Designing a nanobody against cytochrome c biogenesis protein CcdA

How does a nanobody grip a surface that mixes greasy side chains, exposed backbone and charges of both signs? That is the problem posed by this site on the bacterial cytochrome c biogenesis protein CcdA. Nonpolar groups gain from being covered, but a polar group that gives up its water needs a partner in return.

Here is the target, which may be one domain of the protein: MTEVYQVTITVPDEAAGGVLADELVGKRLAACVQLLGPIRSVYRWEGKIEDNPEWMCIAKTTAGRFPALLEAVRKLHPYRVPEVLAMPASDGNPDYLKWVADCVKEE

Here is the starting nanobody: QVQLVESGGGLVQAGDSLRLSCAASGRTSYTRAMGWFRQAPGKERERVASIYLRAGITDYADSVKGRFTISRDNAKRTLYLQMNTLKPEDTAVYYCAATENPSGYYWGQGTQVTVSS

Here is the predicted structure of the unmutated complex.
């Protein structure tokens, strides 16, 4: 296990993903954010099955910075209950892992 | 759920200003973001401006930066789009949008803006 987290965050469109990406990278909460989409989301909400296009942000950060990343996402995100899921990277390119850690250091 | 009604569209000449309004009603407590989108005939709907209500952040498409301003009057539950220095390329149906978790956007009926040269 490394200290690097890959975090998935679902957003309603590419523009919302871009705003989130700028905020997370700008505040050194993520080393990078990749935007992937459109995706098809199927889910139950308030008794109905919804079927909508969405976009996914994939952020790289560290276990130590994830609590601050989560708080920033909860404040900014257009959804009241946004998907924000962290998965630890079990292994990776050592140079890349170091770069992620260096990017998210507080100044 | 939230309900949205746009107004303020019309026919104007290039260089003019126009202010769009969007009255929000119904359940607004779940909305975390609002925005303006536009769609020209034969084109896909595109985002023009967004406001992220809890963070107080605004964001604009490159094509309108410096000319358009999004704002909200929380007391009146009204979203505005001030459009200055209008161009023929801004001609479109403009839609107000609001998020309601986690379903993407709810939309108004749209208001036509036509900018003649």
């Amino acid at each position: 296990m490394t200290e690097v987290y890959q975090v998935t965050i679902t957003v309603p469109d590419e523009a919302a993903g871009g705003v989130l990406a700028d905020e997370l990278v700008g505040k050194r909460l993520a080393a990078c954010v990749q935007l992937l989409g459109p995706i098809r989301s199927v889910y139950r909400w308030e008794g109905k099955i919804e079927d909508n296009p969405e976009w996914m942000c994939i952020a790289k950060t560290t276990a130590g910075r994830f609590p601050a990343l989560l708080e920033a996402v909860r404040k900014l995100h257009p959804y009241r209950v946004p998907e924000v899921l962290a998965m630890p990277a079990s292994d990776g390119n050592p140079d890349y892992l170091k770069w992620v850690a260096d990017c998210v250091k507080e100044e | 759920q939230v309900q949205l009604v746009e107004s303020g569209g019309g026919l104007v000449q290039a260089g003019d200003s126009l202010r769009l309004s969007c009255a929000a009603s119904g359940r607004t407590s779940y909305t975390r973001a609002m925005g303006w989108f536009r769609q020209a005939p034969g084109k896909e709907r595109e985002r023009v401006a967004s406001i992220y209500l809890r963070a107080g952040i605004t964001d604009y498409a490159d094509s309108v930066k410096g000319r358009f301003t999004i704002s909200r009057d929380n007391a009146k539950r009204t979203l505005y789009l001030q459009m200055n220095t209008l161009k023929p390329e801004d001609t479109a149906v403009y839609y107000c949008a609001a998020t309601e978790n986690p379903s993407g956007y709810y939309w108004g009926q749209g208001t036509q803006v036509t900018v003649s040269s």

All the structures and binding effects we discuss are computed, and none is measured. Numbering runs sequentially along each chain, with no antibody scheme. Mutations are always in the nanobody, and each mutant is compared with the working design, the best one so far.

1. Y105L ranks lower than the starting design. In CDR3, Y105 lies against target P12 and D13 and hydrogen-bonds to D13. Leucine keeps a nonpolar surface but cannot make that bond, a plausible reason why the mutant cannot be placed reliably on the target.

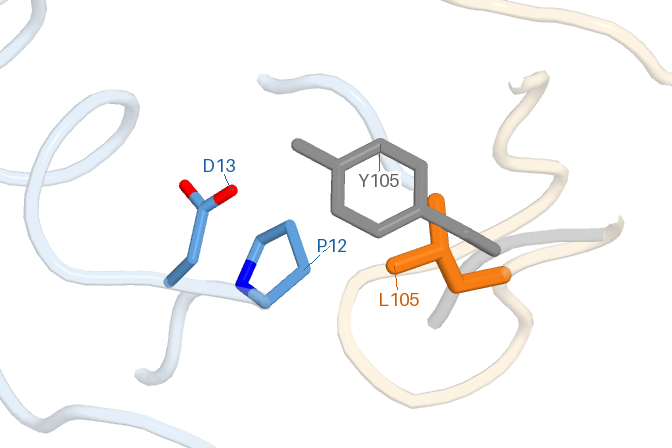
Y105L is overlaid on the earlier pose by target P12 and D13, with the old side chain gray, the new one orange and target residues blue. The close-ups each come from a single predicted structure, whose polar contacts are dashed; the discussion ignores those that don't recur across predictions.

2. E100D gives a better predicted binder and becomes the working design. E100, in CDR3, has no lasting contact, whereas D100 rests against target R80 and hydrogen-bonds to it, backbone to backbone. The charge is unchanged, so the shorter side chain may simply let the loop settle closer. The gain comes even though binder R27 loses its salt bridge to target E46 and binder T99 loses its hold on target P78.

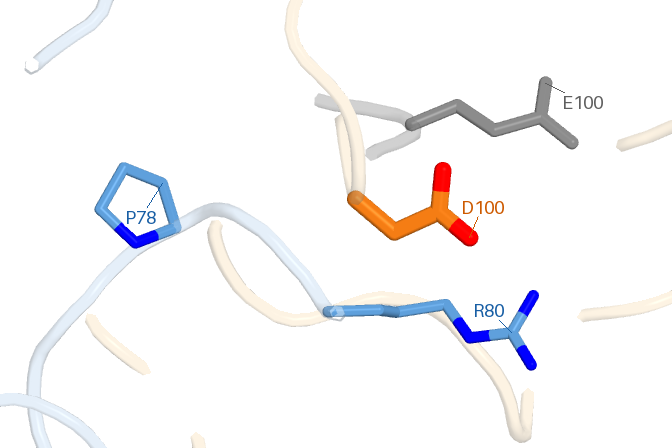
E100D is shown with target P78 and R80.

3. With P102Y, the design ranks far lower. This CDR3 proline nestles against target Y43 and Y79, with a backbone hydrogen bond to Y43. Tyrosine is larger and frees a backbone that proline restrains, and either change could explain why no dependable pose emerges.

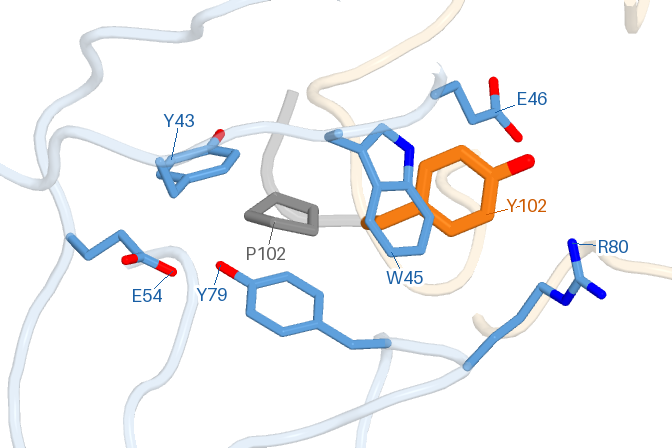
P102Y is overlaid on the earlier pose among target Y43, W45, Y79 and R80.

4. Y105E is a far poorer predicted binder. Where tyrosine hydrogen-bonds to target D13, glutamate would bring one carboxylate toward another. Repulsion probably adds to the loss of the bond, though the mutant's placement is too uncertain to show it.

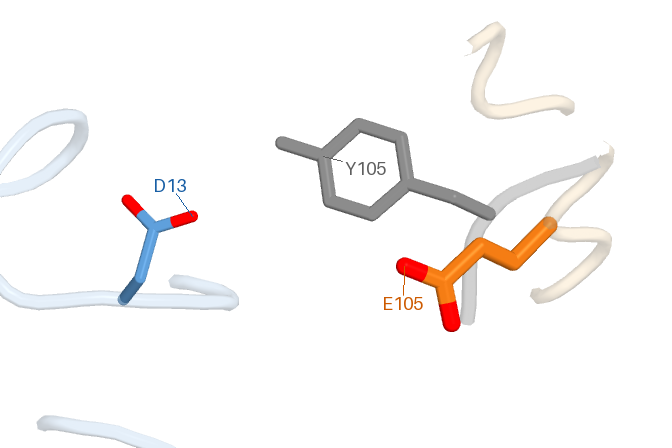
Y105E is overlaid on the earlier pose beside target D13.

5. The CDR1 pair Y30S/R32K ranks lower. Y30 leans on target R80, which serine only grazes. R32 lies against target P78 and R80, while lysine sits by P78 and Y79 and hydrogen-bonds to the backbone of R74, H77 and Y79. Elsewhere, binder P102 gains target W45 and binder I57 leaves target L76. New hydrogen bonds evidently do not guarantee an improvement.

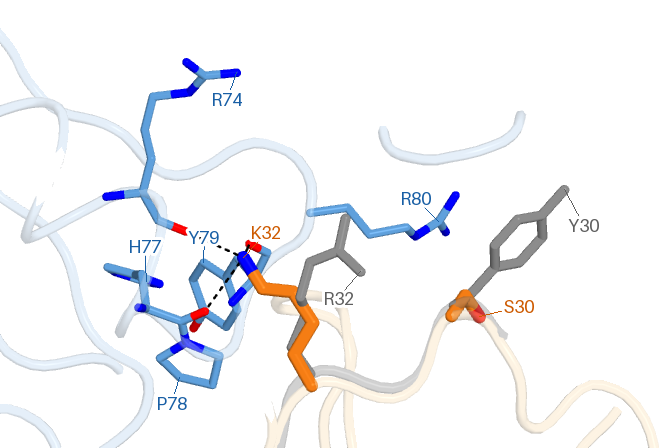
Y30S/R32K is shown with target R74, H77, P78, Y79 and R80.

6. D59T, in CDR2, ranks much lower. D59 touches target V19, and the threonine mutant has no trustworthy pose. Threonine might seem the more natural neighbour for a valine, so this contact does not explain the result.

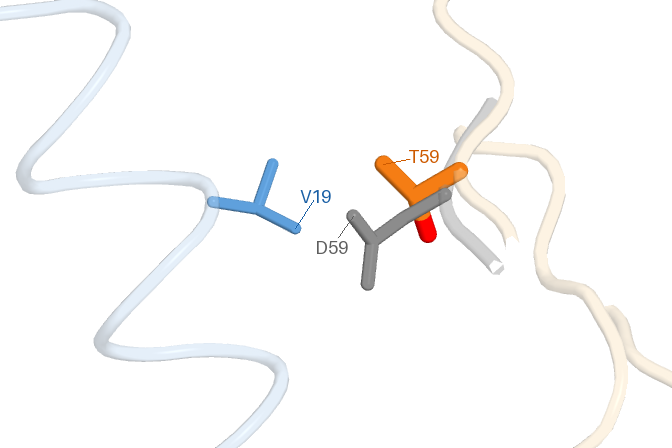
D59T is shown with target V19.

7. D100L makes a much poorer predicted binder. D100 supplies the backbone bond to target R80, and with leucine the complex is no longer modelled with confidence. Leucine has the same backbone atoms, which suggests that the small, polar side chain helps position them.

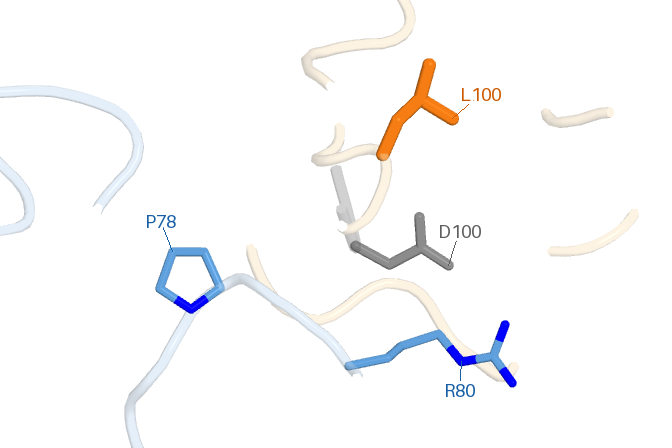
D100L is overlaid on the earlier pose near target P78 and R80.

8. R32G/N101D ranks higher, and we carry both mutations forward. R32 lies against target P78 and R80, whereas glycine just brushes P78. In CDR3, D101 keeps the asparagine's contact with target W45 and adds a salt bridge to R80. Binder R54 now hydrogen-bonds to the backbone of target H77 and Y79, while binder Y30 leaves R80. Removing a positive charge and adding a negative one should suit a target arginine, but we cannot divide the credit.

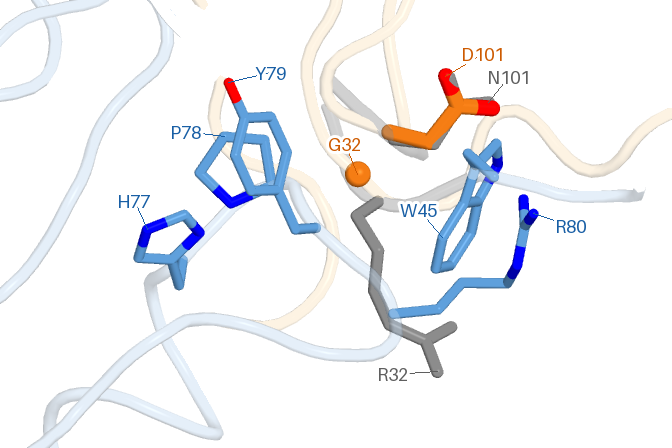
R32G/N101D is shown with target W45, P78, Y79 and R80.

9. For G32K/Y52F, the ranking is far lower. Lysine returns bulk and positive charge to a position that only skims target P78. Phenylalanine removes the hydroxyl from binder Y52, the CDR2 residue spanning target A16, V19, L76 and P78. No reliable pose results, and either mutation could be responsible.

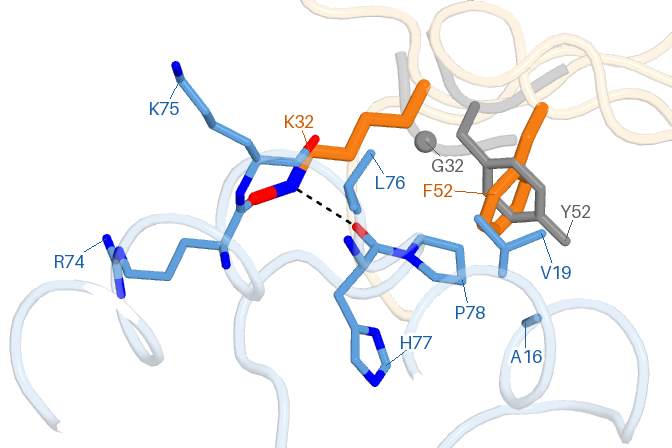
G32K/Y52F is shown with target A16, V19, L76 and P78.

10. A33L/R54E is a poorer predicted binder. In CDR1, leucine touches target P78 just as alanine does. In CDR2, R54 donates hydrogen bonds to the backbone of target H77 and Y79, which glutamate cannot do, and it lies against target K75 instead. Binder Y52 also loses P78. The missing bonds and crowding by leucine are both possible causes.

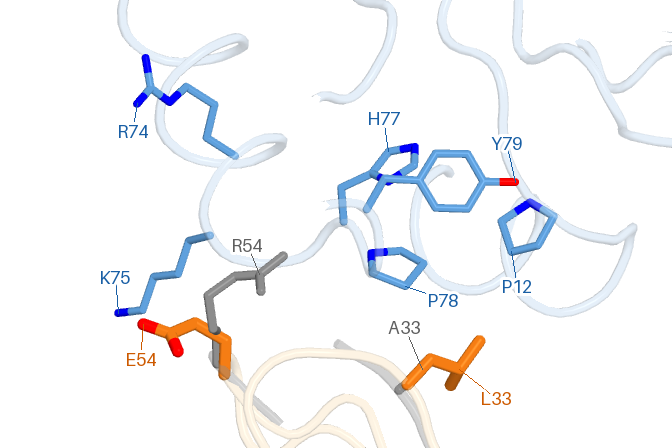
A33L/R54E is shown with target K75, H77, P78 and Y79.

11. Y52I ranks far lower. The tyrosine covers target A16, V19, L76 and P78, and the isoleucine mutant finds no convincing placement. Isoleucine is greasy enough for this patch, but probably lacks the ring's reach and flat shape.

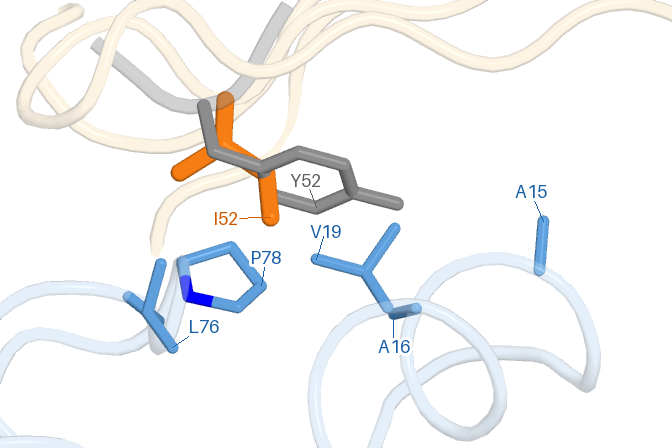
Y52I is shown with target A16, V19, L76 and P78.

12. G56D is a better predicted binder and becomes our working design. Neither residue at this CDR2 position makes a persistent contact, and binder R54 actually loses its bond to the backbone of target Y79. The contacts leave this gain unexplained.

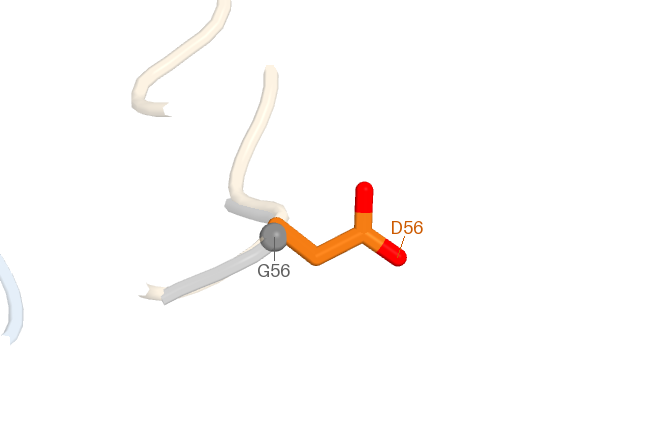
G56D is shown with no target residue near enough to draw.

13. Y30S/T31I ranks about level with the working design, so we keep neither mutation. Y30 has no regular partner at this stage, while serine reaches target R80. Its CDR1 neighbour, position 31, stays clear of the target as either residue. Binder R54 regains its bond to target Y79, but these additions bring no clear benefit.

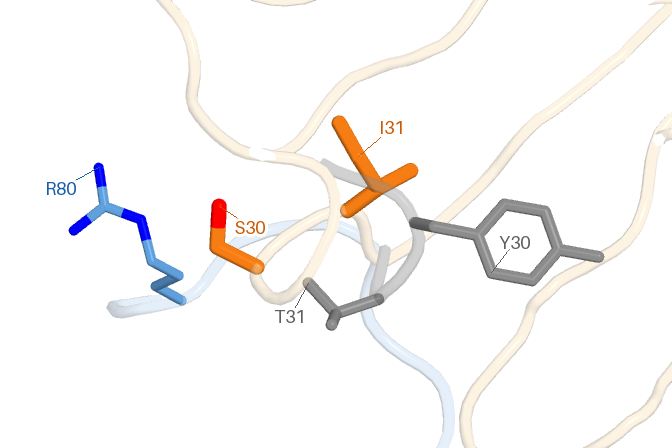
Y30S/T31I is shown near target R80, with the old binder laid onto the new pose.

14. S29D/T99I ranks higher, and both mutations join the working design. Position 29, in CDR1, has no stable contact before or after. In CDR3, T99 only grazes target P78 and Y79, whereas isoleucine sits against P12 and Y79. A larger nonpolar side chain plausibly fills the space between those rings, although D29 may contribute too.

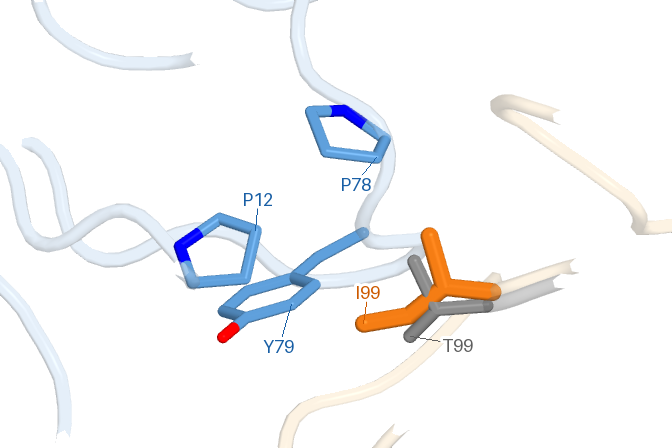
T99I is shown with target P12, P78 and Y79.

15. Y52L proves a far poorer predicted binder. The tyrosine's fit across target A16, V19, L76 and P78 again gives way to an uncertain pose. Leucine branches differently from isoleucine yet fares similarly, suggesting that this patch needs more than hydrophobicity.

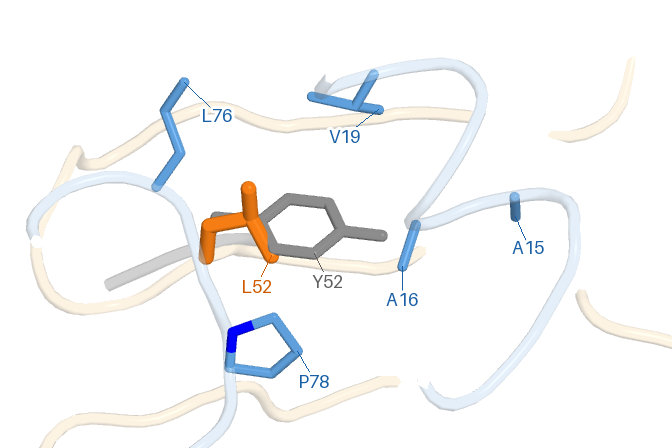
Y52L is shown with target A16, V19, L76 and P78.

16. I57K/D101N ranks much lower. In CDR2, lysine keeps the isoleucine's contact with target L76, adds V19 and forms a salt bridge to E23. Position 101 stays against target W45, and asparagine removes a negative charge near target E46. Both changes look helpful, so the contacts do not account for the drop. One guess is that partly burying the lysine costs more than its salt bridge repays.

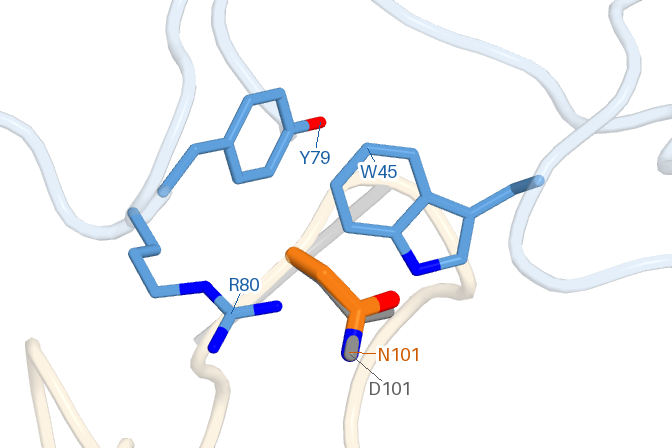
D101N is shown with target W45, Y79 and R80.

17. I99V/D100F yields a poorer predicted binder. I99 touches target P12 and Y79, but the shorter valine keeps only P12. Phenylalanine loses the backbone bond that D100 makes to target R80, and merely skims P78, Y79 and R80. Binder D29 gains a salt bridge to R80, which apparently cannot make up for a looser CDR3.

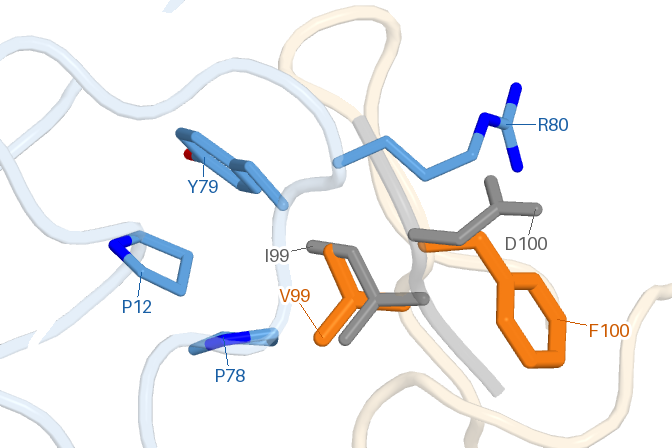
I99V/D100F is shown with target P12, P78, Y79 and R80.

18. D59L/Y105N ranks far lower. It replaces both the aspartate beside target V19 and the tyrosine bonded to target D13, and its pose is unreliable. Asparagine can donate a hydrogen bond but may be too short to reach. Both positions are sensitive when mutated alone, so we cannot single out either.

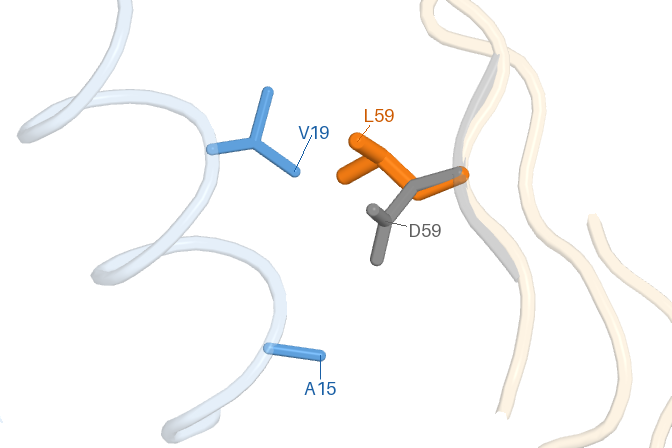
D59L is overlaid on the earlier pose near target A15 and V19.

The best design overall is mutant 14, carrying S29D/R32G/G56D/T99I/D100 in place of E100, together with N101D. It is a far better predicted binder than the start, with an interface modelled at moderate confidence.

Here is its sequence: QVQLVESGGGLVQAGDSLRLSCAASGRTDYTGAMGWFRQAPGKERERVASIYLRADITDYADSVKGRFTISRDNAKRTLYLQMNTLKPEDTAVYYCAAIDDPSGYYWGQGTQVTVSS

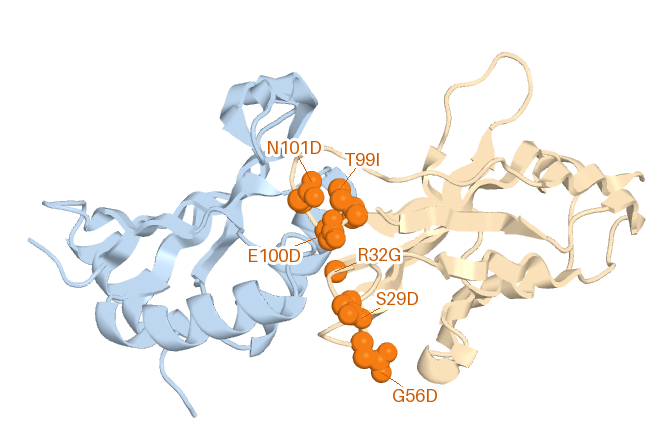
The final complex has the target in pale blue, the nanobody in pale orange and the side chains that differ from the start as orange spheres.

So what does this target want? On the nonpolar patch formed by its A16, V19, L76 and P78, the predictions favor the nanobody's Y52 over aliphatic substitutes. Nearby, they favor keeping I57 against target L76 and D59 against target V19, and R54 to donate hydrogen bonds to the target backbone around H77.

In CDR3, they favor a nonpolar I99 between target P12 and Y79, a short D100 with its backbone bonded to target R80, and D101 beside target W45. They also favor a compact P102 against target Y43, W45 and Y79, and Y105 reaching target D13. The preferences at 57, 99 and 101, like that for arginine at 54 and glycine at 32, rest on paired mutations and are less certain.

The predictions argue against large nonpolar residues at 100, a bulky ring at 102 and an acid facing target D13. Although every retained mutant introduces an aspartate, they do not favor acids everywhere, and a new salt bridge alone is no assurance of a better predicted binder.